Client: The target is a DUF2690 domain-containing protein from Rhizobiaceae.

Target sequence: MAFASWCVAANAADFPPATDYLNSGLDCASERNVGSCKYSKEAWPNDYNAAIKGDYQGQRNVSYCLSTGCNGAIRENKILGCAWRFVIVESGHLSADSSDTTNLKYYCGPEHIDKAGLATAEAQARRLLKMIEH

Starting minibinder sequence: MREVAKEFLEALKEFFKKKGKRGFGEWEPELAELLRRIYNARHPNRPVKEAYYVSPNAFMGITEKGRRFFLETPELVMIAKELLKEE

Computed backbone of the complex, before any changes:
Amino acid sequence: MAFASWCVAANAADFPPATDYLNSGLDCASERNVGSCKYSKEAWPNDYNAAIKGDYQGQRNVSYCLSTGCNGAIRENKILGCAWRFVIVESGHLSADSSDTTNLKYYCGPEHIDKAGLATAEAQARRLLKMIEH
Amino acid sequence: MREVAKEFLEALKEFFKKKGKRGFGEWEPELAELLRRIYNARHPNRPVKEAYYVSPNAFMGITEKGRRFFLETPELVMIAKELLKEE
Repeated sequence: MAFASWCVAANAADFPPATDYLNSGLDCASERNVGSCKYSKEAWPNDYNAAIKGDYQGQRNVSYCLSTGCNGAIRENKILGCAWRFVIVESGHLSADSSDTTNLKYYCGPEHIDKAGLATAEAQARRLLKMIEH
Repeated sequence: MREVAKEFLEALKEFFKKKGKRGFGEWEPELAELLRRIYNARHPNRPVKEAYYVSPNAFMGITEKGRRFFLETPELVMIAKELLKEE
């Protein structure tokens, strides 16, 4: 075969860098819990980089911070936070259990996102799963 | 383990009643210890060594290897309710 099927390991390269999610224009000093804000900004790159490689605990932390903003550290995105809950539940993690389905129902529920947002989150989750699975 | 789960739910209810649903404030070691015990009963192969309060939505759990992850209020309530049903 004259052509080698060279698959670039594209999933990591296709994900935005971790710093794109940081609430970098906001000084943690103005947050109600300054310590938690500073900690979350410091921890986010490791959690995000682990999550996009399929790490269960990293995915738990990423979905939480996107849904809540992590005390101001992360730009809140409730739809994407819900999407990562679907990723967790559908990834086949040995560690996943009813805690994860409970959290999915909560963060994907009507107190956090509407029905159009849920549909968007499900589509985003399918894309994320393909990007991770490679 | 049923009694610990009952104590946890009552302690959590009183904690949020005092501080509202935000639940923020000083370190809550007694609540964190009840939480650790019910969580570890449900997840004995990935135990949490310590926990501390972060927000109304979560505590931060620290594993024996020092890995940190959020222990989220909806799952903790579900775990406690499941332990109560084991009677």

Consultant: All structures and outcomes here are computed predictions, not measurements.

Client: Would His43Asn with Glu75Gly make the binder better?

Consultant: Probably not; it is predicted to be worse. The binder's loop keeps its hydrogen bond to target Asp97 through Asn43. In helix 3, however, Gly75 gives up a salt bridge to target Arg60 and hydrogen bonds to target Ser99 and Asn103, which seems the likelier cost.

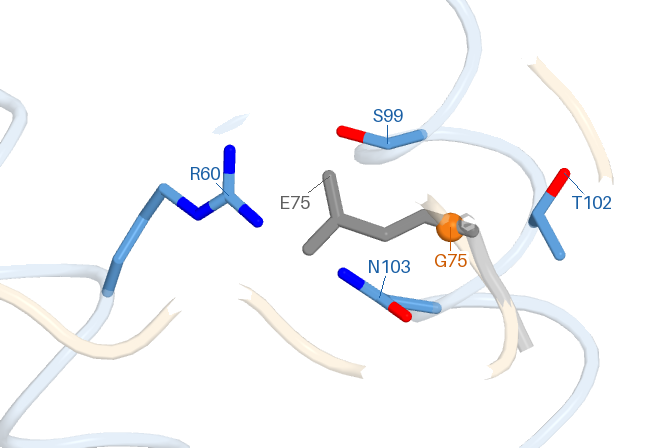
Glu75Gly near target Arg60, Ser99 and Asn103, with the old side chain gray, the new orange and target residues blue. In every panel, a dashed line is a polar contact in that particular model; the description keeps to bonds found in a majority of the models.

Client: After Ala58Ile and Arg67His, does binding go down?

Consultant: Yes, predicted binding falls sharply, and no reliable pose emerges. Isoleucine may crowd target Tyr64, where alanine sat, while the shorter, mostly neutral histidine probably cannot keep arginine's salt bridge to target Asp55.

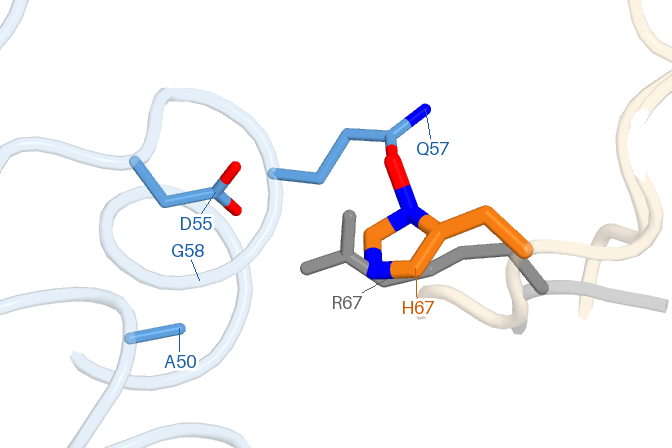
Arg67His near target Asp55 and Gln57.

Client: Is Leu71Val with Glu75Met stronger or weaker than the running best?

Consultant: Much weaker, the prediction says, with no dependable placement. Binder Leu71 only grazed target Arg60, whereas Glu75 paired with its charge. Losing that carboxylate is a plausible cause, though valine may contribute.

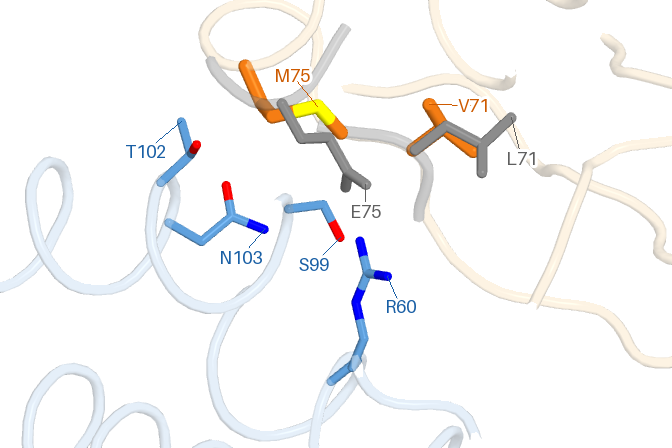
Leu71Val and Glu75Met near target Arg60, Ser99 and Asn103.

Client: True or false: Arg67Thr with Ile79Ser would outperform the running best.

Consultant: False, it is expected to underperform badly, with its docking uncertain. Threonine lacks the reach and charge to pair with target Asp55. Binder Ile79 hardly met the target, but serine there might loosen the binder's own packing.

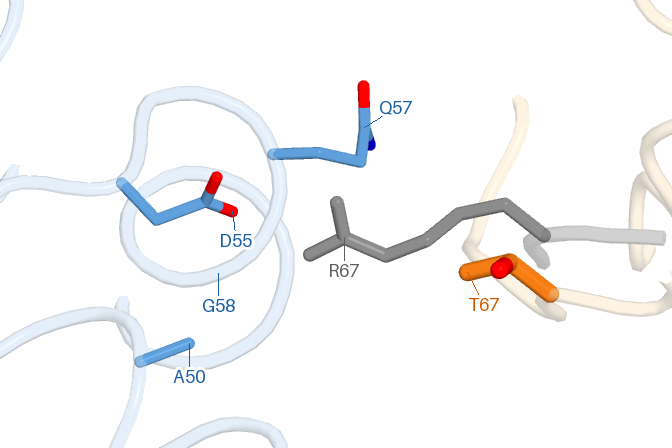
Arg67Thr near target Asp55 and Gln57.

Client: Would Met60Trp with Glu72Tyr hurt the binder's grip?

Consultant: Yes, the modelled grip weakens greatly, leaving no convincing complex. On strand 3, binder Glu72 formed salt bridges with target Arg60 and Arg85, which neutral tyrosine cannot replace. Tryptophan may also be too bulky beside target Tyr39.

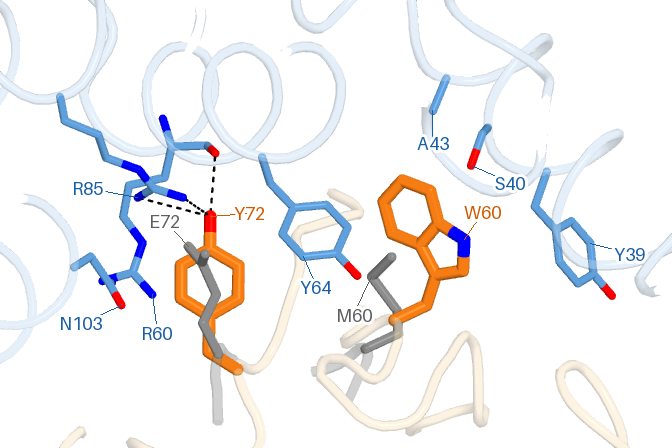
Met60Trp and Glu72Tyr near target Tyr39, Arg60 and Arg85.

Client: Assume Ser55Val and Arg68Ile are introduced. Is binding predicted to drop?

Consultant: Yes, it is predicted to drop steeply, with the pose unresolved. Valine has no hydroxyl to continue serine's hydrogen bond to target Tyr64, and branched isoleucine may fit poorly where arginine lay against target Tyr39.

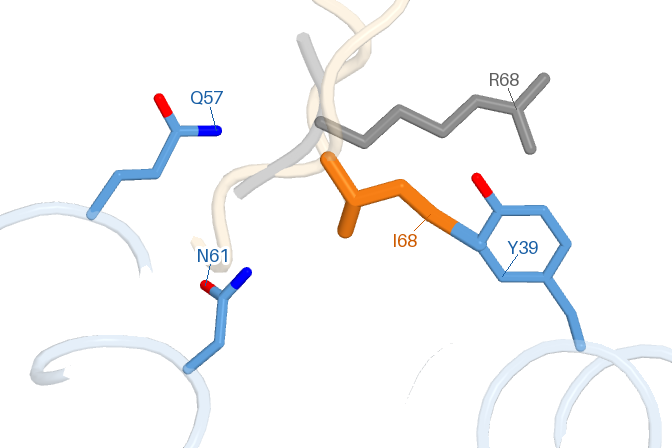
Arg68Ile near target Tyr39 and Asn61.

Client: Would Gly66Asp with Arg67Lys improve the binder?

Consultant: Probably not; the prediction is about the same, so neither is kept. Binder Asp66, like the glycine, makes no lasting contact. Lys67 still rests on target Gln57 but loses the hydrogen bond to it and the salt bridge to target Asp55, so those bonds appear dispensable here. Retaining a long, positive side chain may be enough.

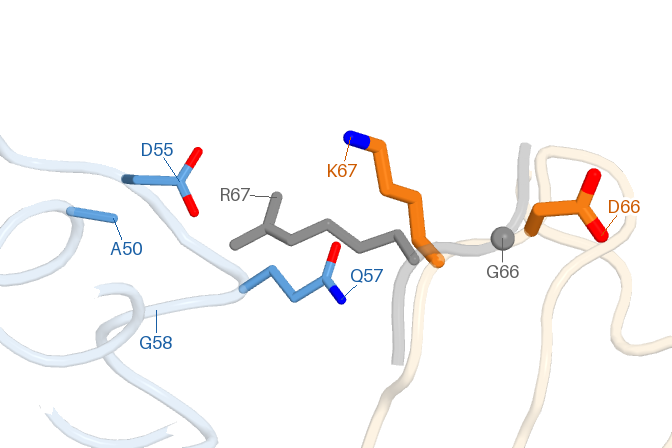
Gly66Asp and Arg67Lys near target Asp55 and Gln57.

Client: With Arg68Trp and Phe69His, does binding fall?

Consultant: Yes, computed binding falls. Both strand 3 positions keep their contacts and add a hydrogen bond, Trp68 to target Tyr39 and His69 to target Gln57. The contacts therefore don't explain the decline.

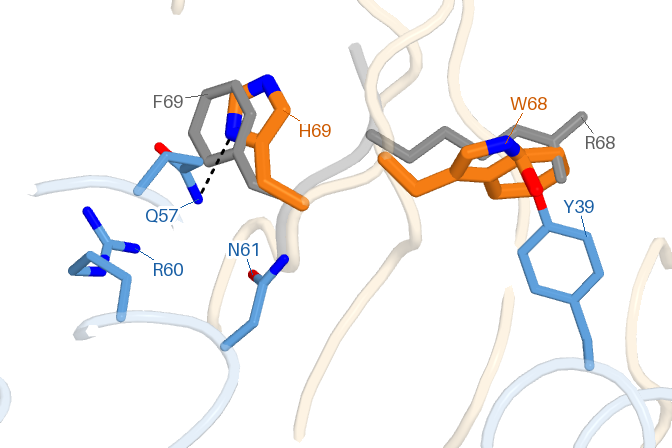
Arg68Trp and Phe69His near target Tyr39 and Gln57.

Client: Which describes Phe70Ala with Leu71Phe: a stronger binder or a weaker one?

Consultant: A far weaker one in the prediction, without a trustworthy pose. Binder Phe70 nestled against target Asn61, Tyr64, Cys65 and Cys70. Alanine presumably leaves that patch uncovered, and a ring at the next strand position would normally point the other way.

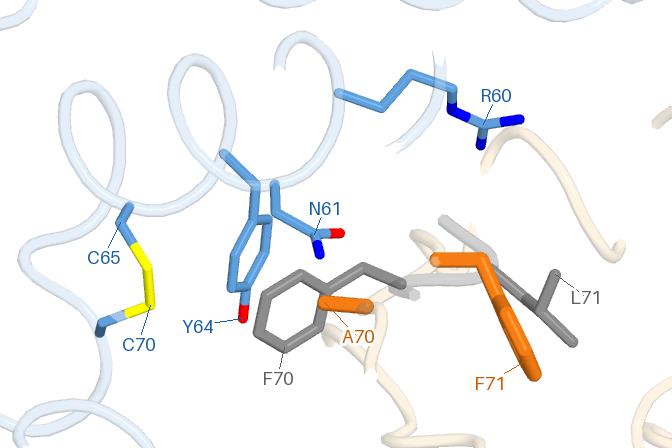
Phe70Ala and Leu71Phe near target Arg60, Tyr64, Cys65 and Cys70.

Client: True or false: Asn57Ser with Ile79Tyr would beat the running best.

Consultant: False, it is predicted to do worse. The shorter serine in the binder's loop loses packing against target Tyr64 and Thr68 and a hydrogen bond to target Tyr106. Binder Tyr79 gains a hydrogen bond to target Ser99, apparently too little compensation.

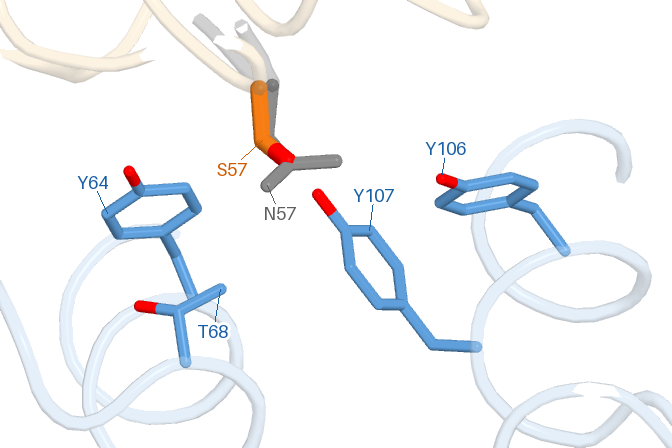
Asn57Ser near target Tyr64, Thr68 and Tyr106.

Client: Would Arg67Lys with Pro74Lys loosen the grip?

Consultant: Yes, severely in the prediction, and the binder has no clear seat. Its Pro74, early in helix 3, lay against target Tyr106. Since Arg67Lys is tolerated alongside Gly66Asp, suspicion falls on replacing that compact ring with a flexible, charged chain.

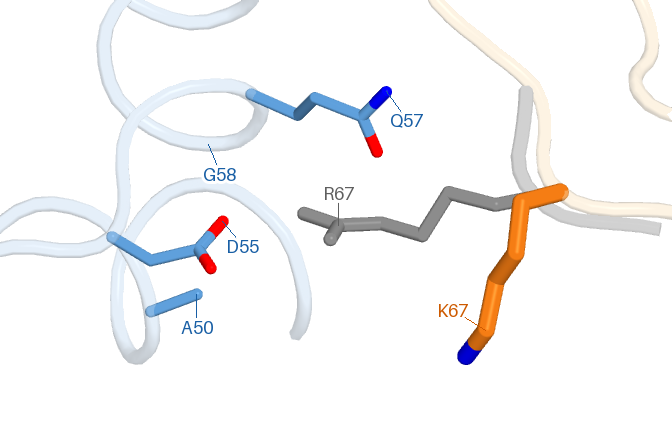
Arg67Lys, laid onto the earlier design's pose, near target Asp55 and Gln57.

Client: Suppose Arg22Asn and Ala58Leu go in. Is binding expected to drop?

Consultant: Yes, a large drop is expected, with no credible binding mode. Binder Arg22 had no stable contact, while Ala58 on strand 2 touched target Tyr64. Both trials that enlarge this alanine fare badly, suggesting little room there. The starting design remains the running best.

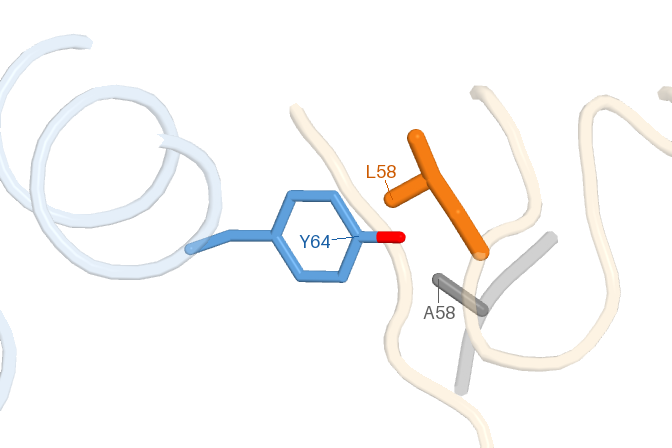
Ala58Leu near target Tyr64.

Client: Would Lys19Gly with Met60Leu make a better binder?

Consultant: Probably, yes; it is predicted to improve and becomes the running best. Binder Leu60 settles against target Tyr39, which methionine only brushed. That hydrophobic contact may help, but the loop mutation could matter too, although binder position 19 has no steady contact before or after.

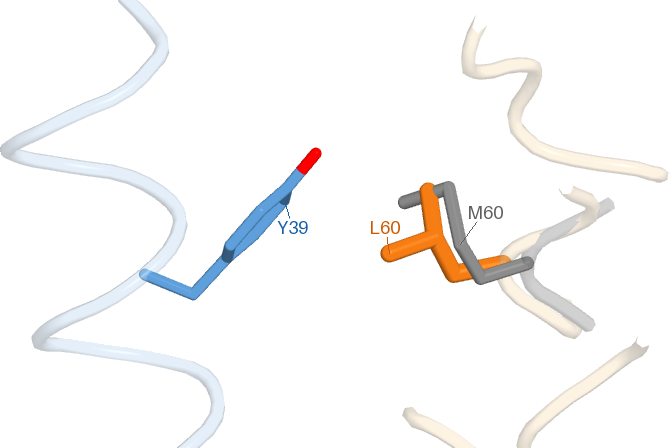
Met60Leu near target Tyr39.

Client: After Arg68Asp and Ile79Leu, does binding decline?

Consultant: Yes, modelled binding declines. Binder Asp68 keeps the backbone hydrogen bond to target Asn61 but trades packing against target Tyr39 for a hydrogen bond, possibly a poor exchange. Leu79, like isoleucine, only skims target Ser99. Elsewhere, binder Val54 loses its hold on target Ser36 and Asn71.

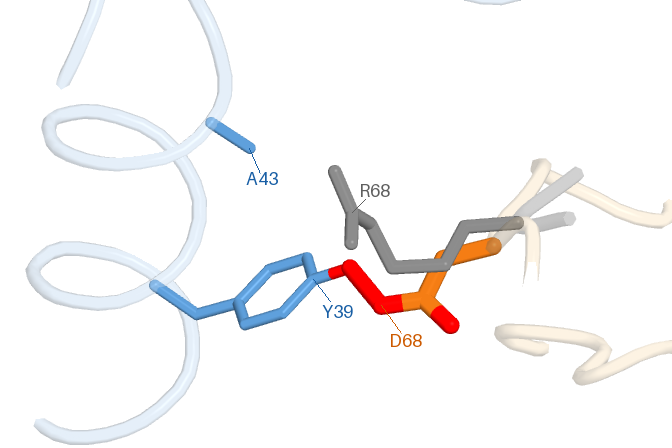
Arg68Asp near target Tyr39 and Ala43.

Client: Is Phe69Ile with Glu82Thr stronger than the running best, or weaker?

Consultant: Neither; predicted binding is about equal, and the pair is dropped. Binder Ile69 keeps contact with target Gln57 but not Arg60, and Thr82 loses only a faint touch on target Ser98. A new salt bridge from binder Arg68 to target Asp47 may offset hydrogen bonds lost elsewhere.

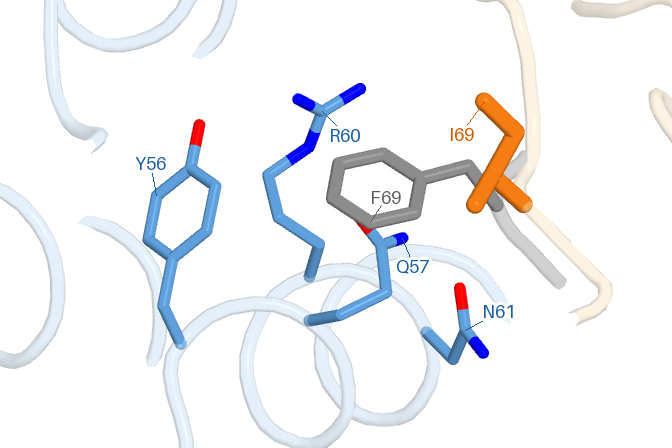
Phe69Ile near target Gln57 and Arg60.

Client: True or false: Phe70Met with Glu82His would outperform the running best.

Consultant: False, it is predicted to fall far short. Binder Met70 preserves the backbone hydrogen bonds to target Arg60 and Asn61 and still meets target Tyr64, but no longer packs against target Asn61, Cys65 or Cys70. With binder position 82 peripheral, the missing ring is the likelier cause.

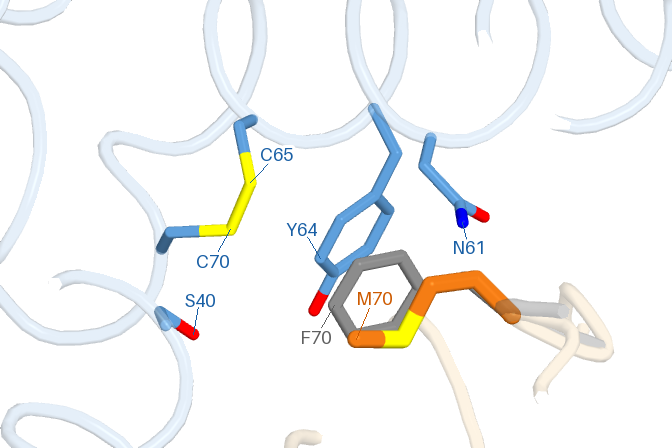
Phe70Met near target Asn61, Tyr64, Cys65 and Cys70.

Client: Would Arg67Lys with Glu72Ala hurt binding?

Consultant: Yes, it is expected to weaken greatly, with no settled pose. Alanine cannot reproduce glutamate's salt bridges to target Arg60 and Arg85 or its hydrogen bonds to target Asn103 and Tyr107. Both trials replacing binder Glu72 point to this network, though neither isolates it.

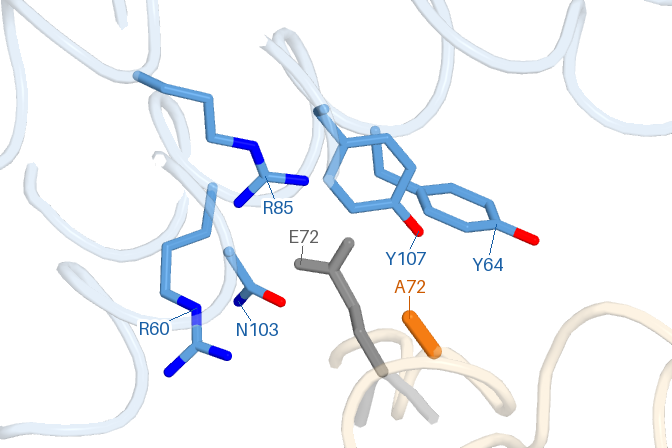
Glu72Ala near target Arg60, Arg85, Asn103 and Tyr107.

Client: Assume Lys21Arg and Phe69Leu are introduced. Is binding predicted to drop?

Consultant: No, it's predicted to rise, and both join the running best. Leucine retains phenylalanine's packing against target Gln57 and Arg60, so a ring seems unnecessary here. Binder Arg21, like lysine, only grazes target Arg32. New hydrogen bonds, from binder Gly20's backbone to target Arg32 and from binder Arg46 to target Tyr56, suggest an indirect benefit that cannot be assigned to either mutation.

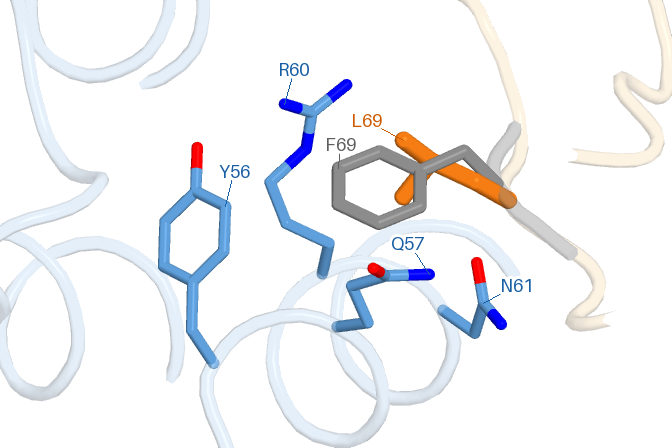
Phe69Leu near target Tyr56, Gln57 and Arg60.

Client: Would Asn57Asp with Leu60Met make the binder better?

Consultant: Probably, yes; the prediction improves and both are carried forward. Binder Asp57 stays against target Thr68 but loses the hydrogen bond to target Tyr106. The restored Met60 packs against target Tyr39 as leucine did, so that contact does not require leucine. Elsewhere, hydrogen bonds appear from binder Val54 to target Asn33 and from binder Arg68 to target Ser40, while those gained in the previous trial vanish. The contacts give no clear reason for the gain.

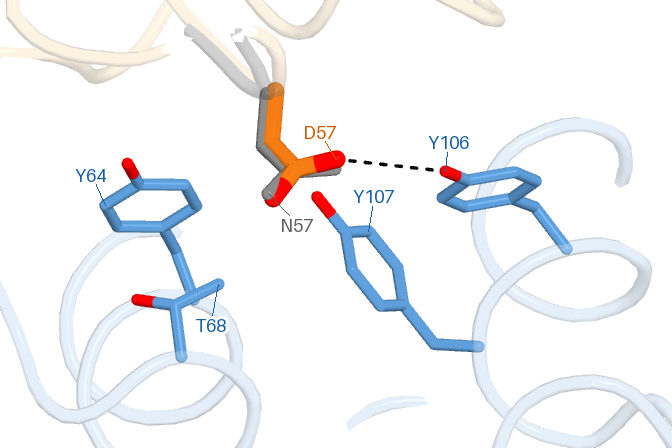
Asn57Asp near target Thr68 and Tyr106.

Client: Which design is best overall?

Consultant: That one, which is predicted to be far better than the start. It carries Lys19Gly, Lys21Arg, Asn57Asp and Phe69Leu, with position 60 back to methionine.

Final sequence: MREVAKEFLEALKEFFKKGGRRGFGEWEPELAELLRRIYNARHPNRPVKEAYYVSPDAFMGITEKGRRLFLETPELVMIAKELLKEE

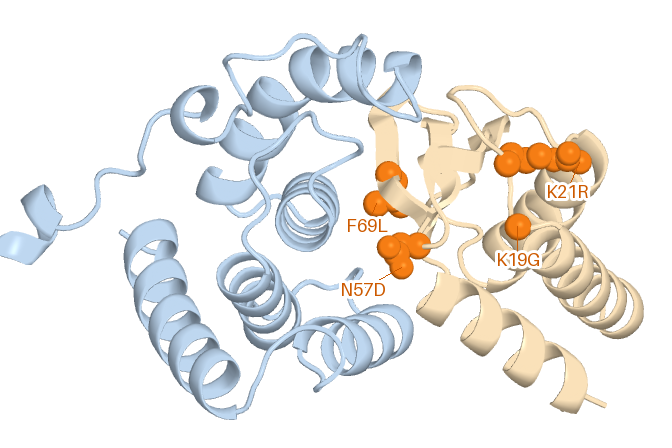
The final complex, with the target pale blue, the binder pale orange and side chains that differ from the start as orange spheres.

Client: What does this target want from a binder?

Consultant: The mutations come in pairs, so individual preferences are inferred. The predictions favor an interface built on binder strand 3. Phe70 covers the target patch around Tyr64, Cys65 and Cys70, while the strand's backbone hydrogen-bonds to target Arg60 and Asn61. Binder Glu72 supplies negative charge for target Arg60 and Arg85, supported at Arg60 by Glu75 from binder helix 3.

Around that core, they favor a long, positive side chain at binder position 67, arginine at 68, and a hydrophobic residue such as leucine at 69. Methionine or leucine at binder position 60 suits target Tyr39, aspartate or asparagine at 57 suits target Thr68, and proline at 74 suits target Tyr106. Beside target Tyr64, they favor the binder's small Ser55 and Ala58.

They disfavor removing either glutamate or the Phe70 ring, enlarging Ala58, and shortening Arg67 to histidine or threonine. An added hydrogen bond is no guarantee of progress, since several variants gain one and are still predicted to bind worse.